Engineer: The target is a sulfurtransferase from Pseudomonadota.

Target sequence: MSNSPLISAEGLKAAVAAGKPVVVLDVSYDLPDPDSGLRAYLETHIPGALYADLGDVLSAHHGQGASGGRHPLPQRAEFASWLASQGVSNSTHVVVYDRNRCNFCVRLWWMLRWLGHDAVSVLDGGLQAWVATGGEVVSGPPPRPAASRFEVQPPLVDLVDAERVEQLLGDSAHVLIDARAAERYRGDVEPIDTVAGHIPGALNRPFALNFRPDGRFKSAQELRTEFTALLPANYVGLVNYCGSGVSATPNVLALELAGLGPASLYAGSWSDWSRRPGAPVEKGAP

Starting minibinder: RYRFTREELIRLFAYFEPYMSPEDREYMERFEAAGKSTPEEEDEAREIIRRAYDSGGRELFDDLI

The predicted pose of the binder on its target:
């Protein structure tokens, strides 16, 4: 059994009003100012929400991770230990949100499913939707929840590394999907990495295309239509990547909404690929 | 936490320059020209990039992650 990957602001309000046991995690973040997410949280957050720092608890430090690239995944056991410290158990329903048009919170959704936890939802439209529907916000530090136990279970999502992607080059049955903006995909703009372009054969599905102007996800039918128009008629696997394994996770979620999941994540993404000696690169449109 | 390297800060300067104050732009020009930097100088450059990004550069590079 799987839960819906999305919960509306109205749905979350109803669950809280009914006293349902939900842990809410604010994943607000910004790469140019990594401390800004915590500052924003301390000023304004959903009542009872805890804070999850993408640059700290959702990423490994000093090359000790389960993946490569700029935001390497932590080891599964370390992440499980952190979840337990936040009062998350295997029976807890987790709701994740940010204030950044889902640039960051979907990474936490993916990571929970990577630990085998299916009871996780993304707040559709984030903090902005919560406020727009009259949701209360509070200031200050999070409550200190009692620690729980969290056991790692078989993954519900697939993680692949650069060696696997290398093996898949030229295999038309495994489709690579680049979630970056088109200009980065083409190699016209590369503000961070030393090599511009994309992984050979990758298609481009910028993650921003998954959202309505108000920040909510497009409907399952709209997403299915758009992905079906992009993807070849026959494939056996979809490998998603981006710059550093964060913004590709909205594409994984969108594929699942469209009934086209589950899809794999190359978490190291372009930041990892582009630093490999001899890794092939393509530029331009597909 | 990931922190932009000197090389990344110089590349980001090229793309965020239109959103920088004259003072911040002048600092980044000196930062680039110096060829090397102290940790304190890199922290200042990171703050300059943050200000430019927040001042309007955000829309240009929404998917920096």
């Amino acid at each position: 059994m799987s839960n819906s990957p999305l919960i509306s602001a109205e749905g979350l309000k109803a669950a809280v009003a009914a006293g349902k046991p939900v842990v809410v995690l604010d994943v607000s973040y910004d790469l140019p100012d990594p401390d800004s997410g915590l500052r924003a949280y301390l000023e304004t957050h959903i009542p009872g929400a805890l804070y999850a720092d993408l640059g700290d608890v959702l990423s490994a430090h000093h090359g000790q991770g389960a993946s490569g690239g700029r935001h390497p995944l932590p080891q599964r056991a370390e992440f499980a230990s952190w979840l337990a410290s936040q009062g998350v158990s295997n029976s807890t329903h987790v709701v994740v949100y940010d204030r950044n048009r889902c640039n960051f919170c979907v990474r936490l959704w993916w990571m929970l499913r990577w630990l085998g936890h299916d009871a996780v939802s993304v707040l559709d439209g984030g903090l902005q939707a919560w406020v727009a529907t009259g949701g209360e916000v509070v200031s200050g530090p999070p409550p200190r929840p009692a620690a729980s136990r969290f056991e790692v279970q078989p993954p519900l999502v697939d993680l692949v590394d650069a060696e696997r992607v290398e093996q898949l080059l030229g295999d038309s049955a495994h489709v690579l999907i680049d979630a970056r903006a088109a200009e980065r995909y083409r190699g016209d703009v590369e503000p961070i990495d030393t090599v511009a372009g994309h992984i050979p054969g990758a298609l481009n599905r910028p993650f921003a295309l998954n959202f309505r102007p108000d920040g909510r996800f497009k409907s399952a039918q709209e997403l299915r239509t758009e992905f079906t128009a992009l993807l070849p008629a026959n494939y056996v696997g979809l490998v998603n990547y981006c710059g550093s394994g964060v913004s590709a996770t909205p594409n994984v979620l969108a594929l699942e909404l469209a009934g086209l999941g589950p899809a794999s994540l190359y978490a190291g993404s372009w930041s990892d690929w582009s630093r490999r000696p001899g890794a092939p690169v393509e530029k331009g449109a597909p | 936490r990931y922190r932009f390297t000197r090389e990344e800060l110089i590349r980001l300067f090229a793309y965020f320059e239109p959103y920088m104050s004259p003072e911040d732009r002048e600092y980044m020009e000196r930062f680039e020209a110096a060829g090397k930097s102290t940790p304190e100088e890199e922290d200042e450059a990171r703050e300059i990039i943050r200000r430019a990004y927040d001042s309007g550069g955000r829309e240009l590079f929404d998917d920096l992650i």

Analyst: Every structure and outcome here is predicted, and none comes from measurement.

Engineer: If the binder takes Arg1→Tyr, Tyr2→Glu, Tyr15→Asn and Tyr53→Asp, what do you anticipate for binding?

Analyst: A large predicted decline, so the starting design remains the running best. Arg1 forms salt bridges with the target's Asp35 and Asp53, which tyrosine cannot do. The three original tyrosines rest against the target's Arg70, Val189–Pro191, and Asp30 and Pro32, respectively. Losing so much charge pairing and ring surface probably hurts, but the mutant has no reliable modelled placement, and no single replacement can be blamed.

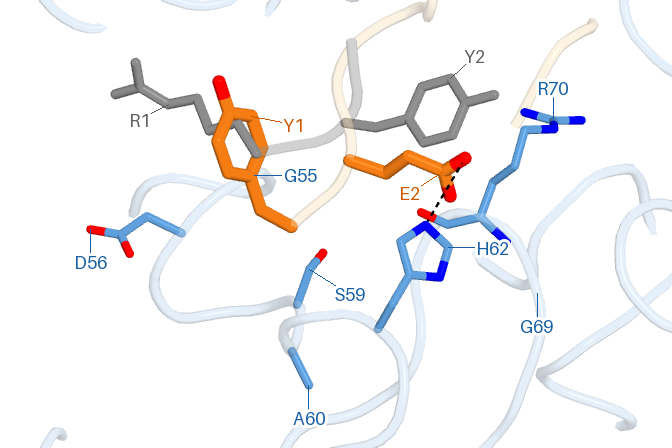
Arg1→Tyr and Tyr2→Glu near the target's Gly55, Asp56 and Arg70, with old side chains gray, new ones orange and target residues blue. Throughout, dashed lines are the polar contacts of just the one model drawn; the text follows the consensus of the predictions, so the two can differ.

Engineer: How does binding shift, if at all, with Tyr15→Thr and Asp63→Glu?

Analyst: It isn't predicted to shift appreciably, and neither is kept. The smaller Thr15 touches only the target's Pro191, giving up Val189 and Glu190. Glu63 preserves the hydrogen bonds to the target's Ala181 and Arg184 and reaches Phe207. The full tyrosine ring seems dispensable here.

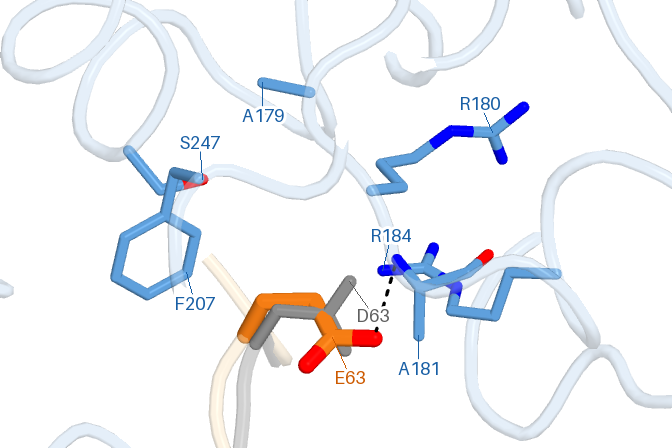
Asp63→Glu among the target's Arg180, Ala181, Arg184 and Phe207.

Engineer: Do Glu8→Leu and Arg50→Met make the binder less effective?

Analyst: Yes, far less effective in the prediction, so both are dropped. Glu8 lies against the target's Ile192, and Arg50 against its Asp33. Both charged residues become hydrophobic, and the model no longer settles on a convincing complex. The old contacts don't reveal which change matters.

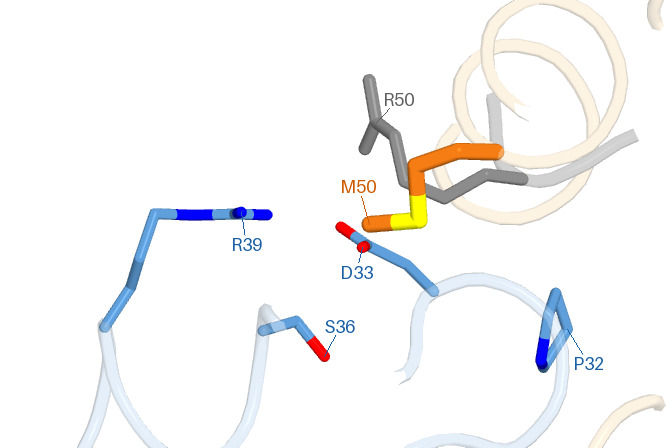
Arg50→Met beside the target's Pro32 and Asp33.

Engineer: Do Arg50→Lys and Phe61→Val improve complementarity?

Analyst: No, predicted binding is about the same, and the running best stands. Lys50 keeps a positive charge by the target's Asp33 and adds contact with Pro32. Val61 meets the target's Arg184, whereas Phe61 has no consistent partner. Salt bridges also appear from the binder's Arg3 and Asp63 to the target's Asp35 and Arg184, so extra contacts need not bring a gain.

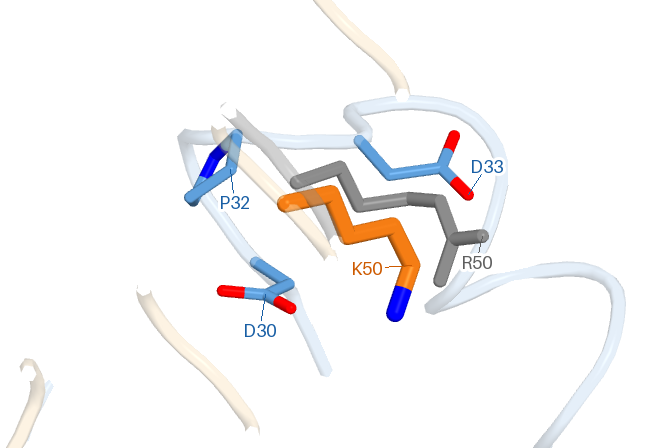
Arg50→Lys near the target's Asp30, Pro32 and Asp33.

Engineer: Do Leu12→Val and Arg46→His sacrifice binding strength?

Analyst: Yes, predicted strength falls, and neither is retained. Leu12 only grazes the target's Pro191 and Ile192, and Arg46 its Pro32. The mutant's position on the target is uncertain, and such light contacts hardly explain the loss. Valine suits helices less well than leucine, which might unsettle the binder's first helix.

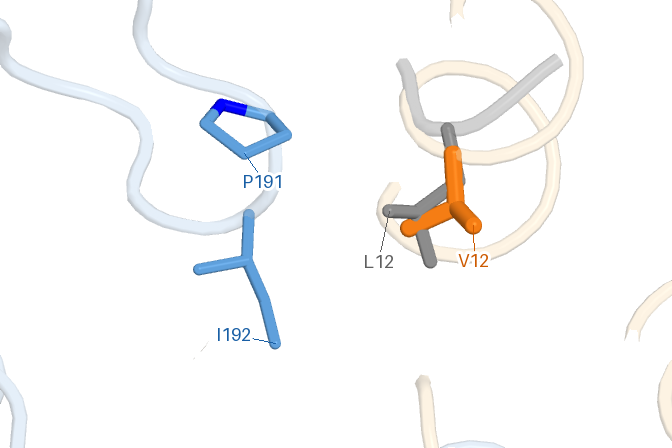
Leu12→Val next to the target's Pro191 and Ile192.

Engineer: What would you expect from Tyr53→Ser with Ile65→Leu?

Analyst: A large predicted improvement, making this mutant the running best. Ser53 gives up the tyrosine's contacts with the target's Asp30 and Pro32. Leu65, the binder's last residue, loses the target's Tyr29 but stays against Leu31, His71, Phe104 and Val246. Its backbone now hydrogen-bonds to the backbone of the target's Ser244–Ser247 loop.

Leucine branches farther from the main chain than isoleucine, which may let the terminus settle into that loop. Removing the tyrosine could also help the binder seat itself, so the credit belongs to the pair.

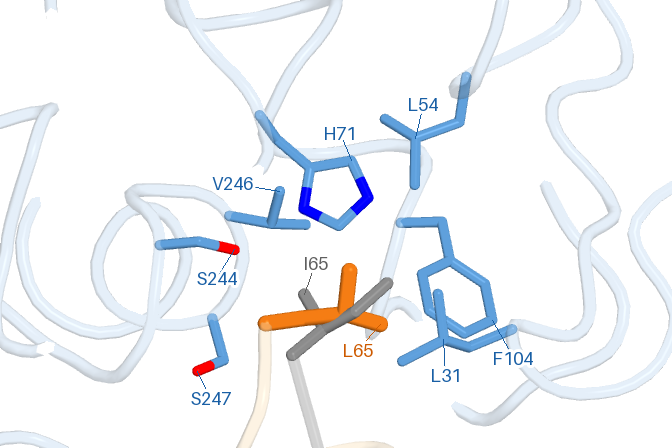
Ile65→Leu among the target's Leu31, His71, Phe104, Ser244 and Val246.

Engineer: Which way, if any, does binding move with Ile49→Met, Arg50→Ala, Gly57→Ala and Asp62→Met?

Analyst: Upward, by prediction, and all four carry into the new running best. Met62 trades a hydrogen bond with the target's Asn103 for packing against Asn100, Asn103 and Phe104, where a flexible nonpolar chain plausibly fits well. Met49 just brushes the target's Pro32, while Ala50 loses Pro32 but keeps Asp33. Ala57 has no lasting target contact, though it may stabilize its helix.

The binder's Leu12 and Ser53 also gain hydrogen bonds, to the target's Pro191 and Asp30 respectively. None of the four replacements is isolated.

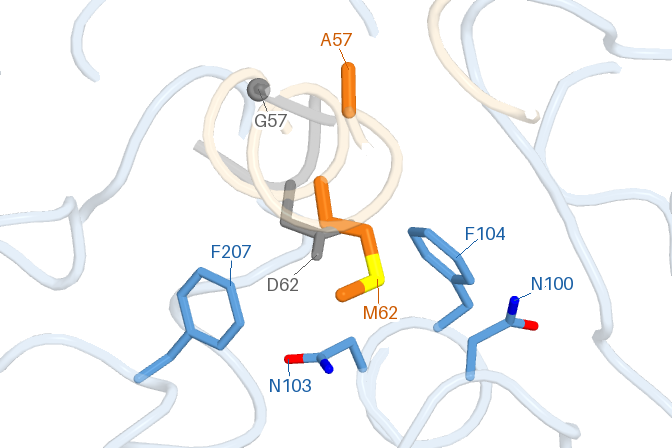
Asp62→Met and Gly57→Ala, with the target's Asn100, Asn103 and Phe104.

Engineer: Is the binder less effective with Glu59→Asp and Asp63→Glu?

Analyst: No, it is predicted to be about equally effective, and the running best stays. The shorter Asp59 loses the salt bridge to the target's Arg101, suggesting that this pairing contributes little. Glu63 again holds the hydrogen bonds to the target's Ala181 and Arg184 while reaching Phe207.

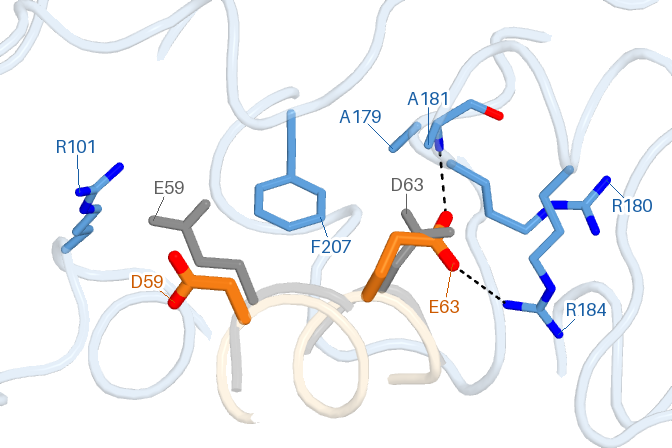
Asp63→Glu and Glu59→Asp, with the target's Arg101, Ala181, Arg184 and Phe207.

Engineer: Do Tyr2→His, Glu8→Ala, Phe61→Tyr and Leu65→Met give a better fit?

Analyst: No, predicted binding worsens greatly, and all are discarded. His2 lacks the tyrosine's contact with the target's Arg70. Ala8 loses both packing on the target's Ile192 and the salt bridge Glu8 makes to Arg275 in the running best. Tyr61 adds the target's Leu31, and Met65 adds Tyr29 while retaining the terminal hydrogen bonds.

The binder's Phe4 and Leu12 also let go of the target's Ile192 and Pro191. I suspect the losses around that loop, though any of the four replacements could contribute.

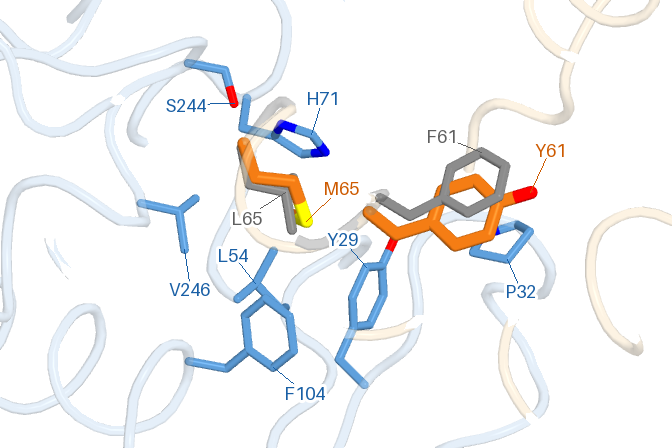
Leu65→Met and Phe61→Tyr, with the target's Tyr29, Pro32, His71, Phe104 and Val246.

Engineer: Is any strength given up with Leu12→Tyr and Arg58→Tyr?

Analyst: Yes, a great deal in the prediction, so neither stays. Tyr12 touches the target's Pro191 and Ile192 but loses the backbone hydrogen bond to Pro191, perhaps because its bulk shifts the helix. Tyr58 rests on the target's Asp30 and hydrogen-bonds to Asn100, but cannot replace arginine's salt bridge to Asp30. Either loss could matter.

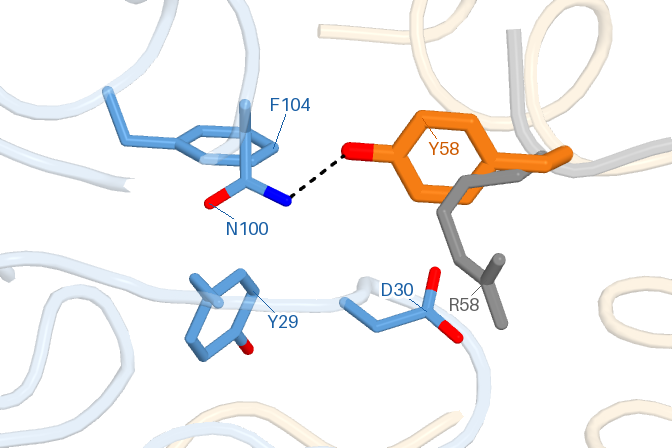
Arg58→Tyr near the target's Tyr29, Asp30, Asn100 and Phe104.

Engineer: What outcome do you anticipate for Glu29→Asp and Arg58→Lys?

Analyst: Essentially no predicted change, leaving the running best in place. Binder position 29 makes no regular target contact with either acid. Lys58 preserves the salt bridge to the target's Asp30, suggesting that either positive side chain serves.

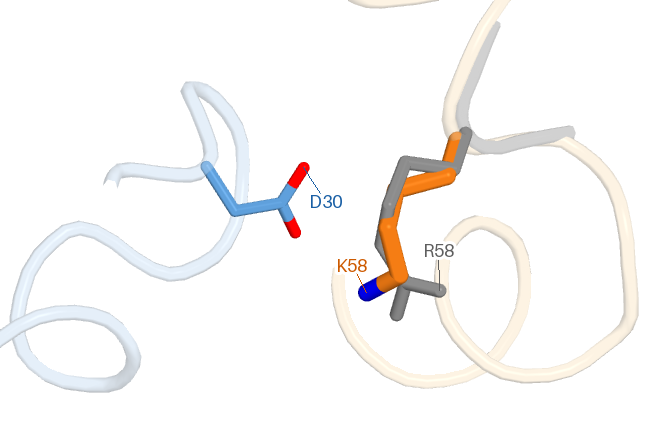
Arg58→Lys beside the target's Asp30.

Engineer: How does binding respond to Phe4→Lys, Glu8→Ile, Glu59→Arg and Asp63→Ser?

Analyst: It is predicted to drop sharply, and none carries forward. With no dependable modelled arrangement, only the old contacts offer clues. Lys4 puts a charge where phenylalanine meets the target's nonpolar Leu31, Pro32 and Ile192. Ile8 cannot pair with the target's Arg275, Arg59 could repel its Arg101, and Ser63 removes an acid beside its Arg180 and Arg184. Their separate costs are unknown.

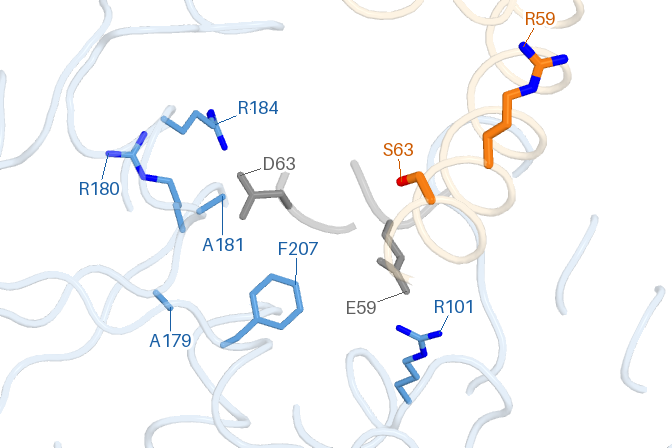
Asp63→Ser and Glu59→Arg laid onto the earlier design's pose, with the target's Arg101, Arg180, Ala181 and Arg184.

Engineer: Do Arg58→Lys and Asp63→Glu together make the binder less effective?

Analyst: No, about equally effective by prediction, so the running best holds. Both keep their charges, and the salt bridge to the target's Asp30 survives along with the hydrogen bonds to its Ala181 and Arg184.

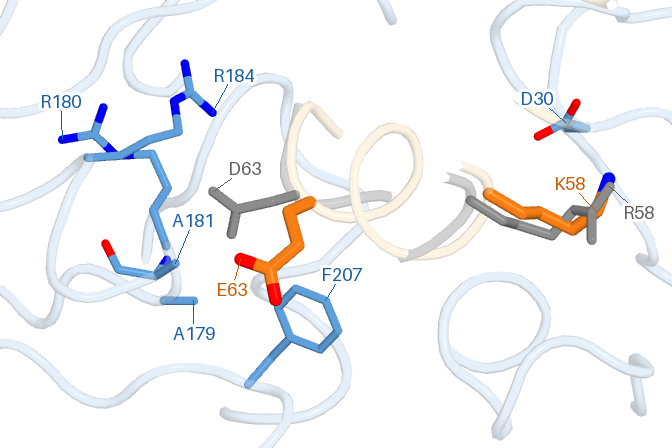
Asp63→Glu and Arg58→Lys, with the target's Asp30, Ala181, Arg184 and Phe207.

Engineer: Does the interface improve with Leu12→Gly and Ala50→Met?

Analyst: No, predicted binding worsens, and both are set aside. Gly12 keeps the backbone hydrogen bond to the target's Pro191 but has no side chain to pack there, and glycine may loosen the helix. Met50 adds the target's Pro32 to its Asp33 contact. Lost leucine packing is a plausible cause, although methionine at binder position 50 also appears in an earlier weakened mutant.

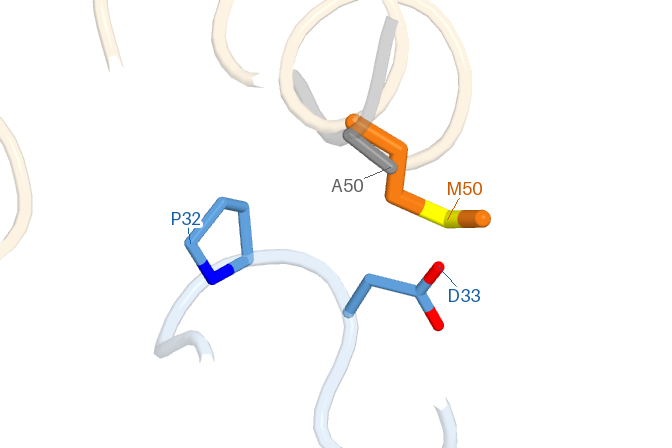
Ala50→Met against the target's Pro32 and Asp33.

Engineer: Do Glu29→Asp and Asp63→Glu cost binding strength?

Analyst: No, predicted strength is roughly preserved, and neither is adopted. The binder's Asp29 still has no stable partner. Glu63 keeps its hydrogen bonds and touches the target's Phe207, once more without evident benefit.

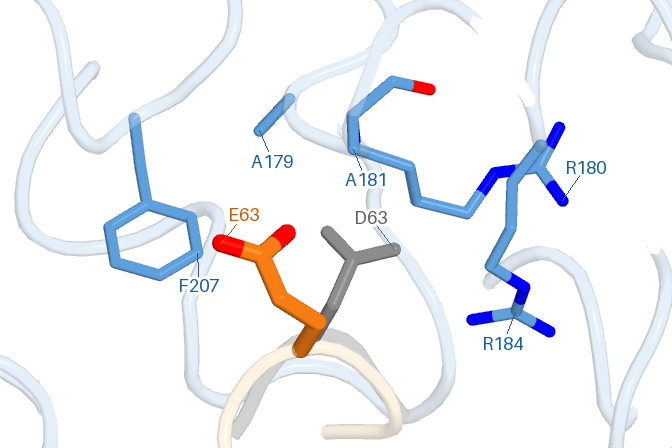
Asp63→Glu near the target's Arg180, Ala181, Arg184 and Phe207.

Engineer: Which design is best overall?

Analyst: The one carrying Ile49→Met, Arg50→Ala, Tyr53→Ser, Gly57→Ala, Asp62→Met and Ile65→Leu. It is predicted to bind far better than the start, with a confidently modelled interface.

Final sequence: RYRFTREELIRLFAYFEPYMSPEDREYMERFEAAGKSTPEEEDEAREIMARASDSGARELFMDLL

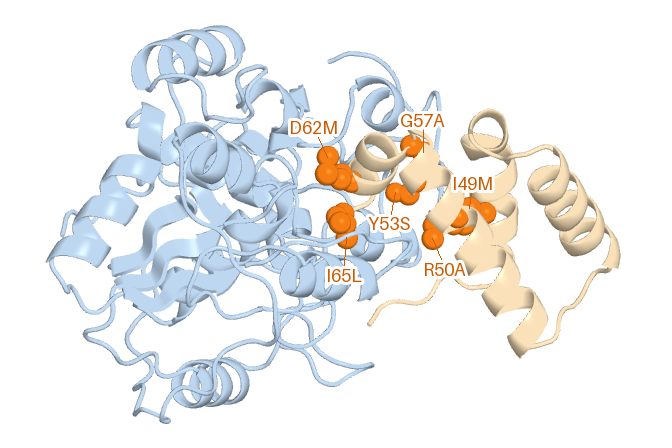
The whole final complex, with the target pale blue, the binder pale orange and side chains that differ from the start as orange spheres.

Engineer: What does this target want from a binder?

Analyst: The predictions favor a terminal Leu65, its side chain against the target's Leu31, His71, Phe104 and Val246 and its backbone bonded to the Ser244–Val246 loop. They favor this together with nonpolar Met62 by the target's Phe104 and small residues at binder positions 50 and 53.

The binder's Phe4, Leu12 and Leu64 supply hydrophobic packing around the target's Pro191 and Ile192, while Tyr2 rests on its Arg70. Charges are best matched: binder Arg1 with target Asp35 and Asp53, Glu8 with Arg275, and arginine or lysine at 58 with Asp30. Binder position 63 accepts either acid near the target's Arg184.

The predictions discourage removing the acid at binder position 8, shrinking or enlarging Leu12, and stripping the positive charge from 1 or 58. Every mutant carries several replacements, so these preferences remain inferences.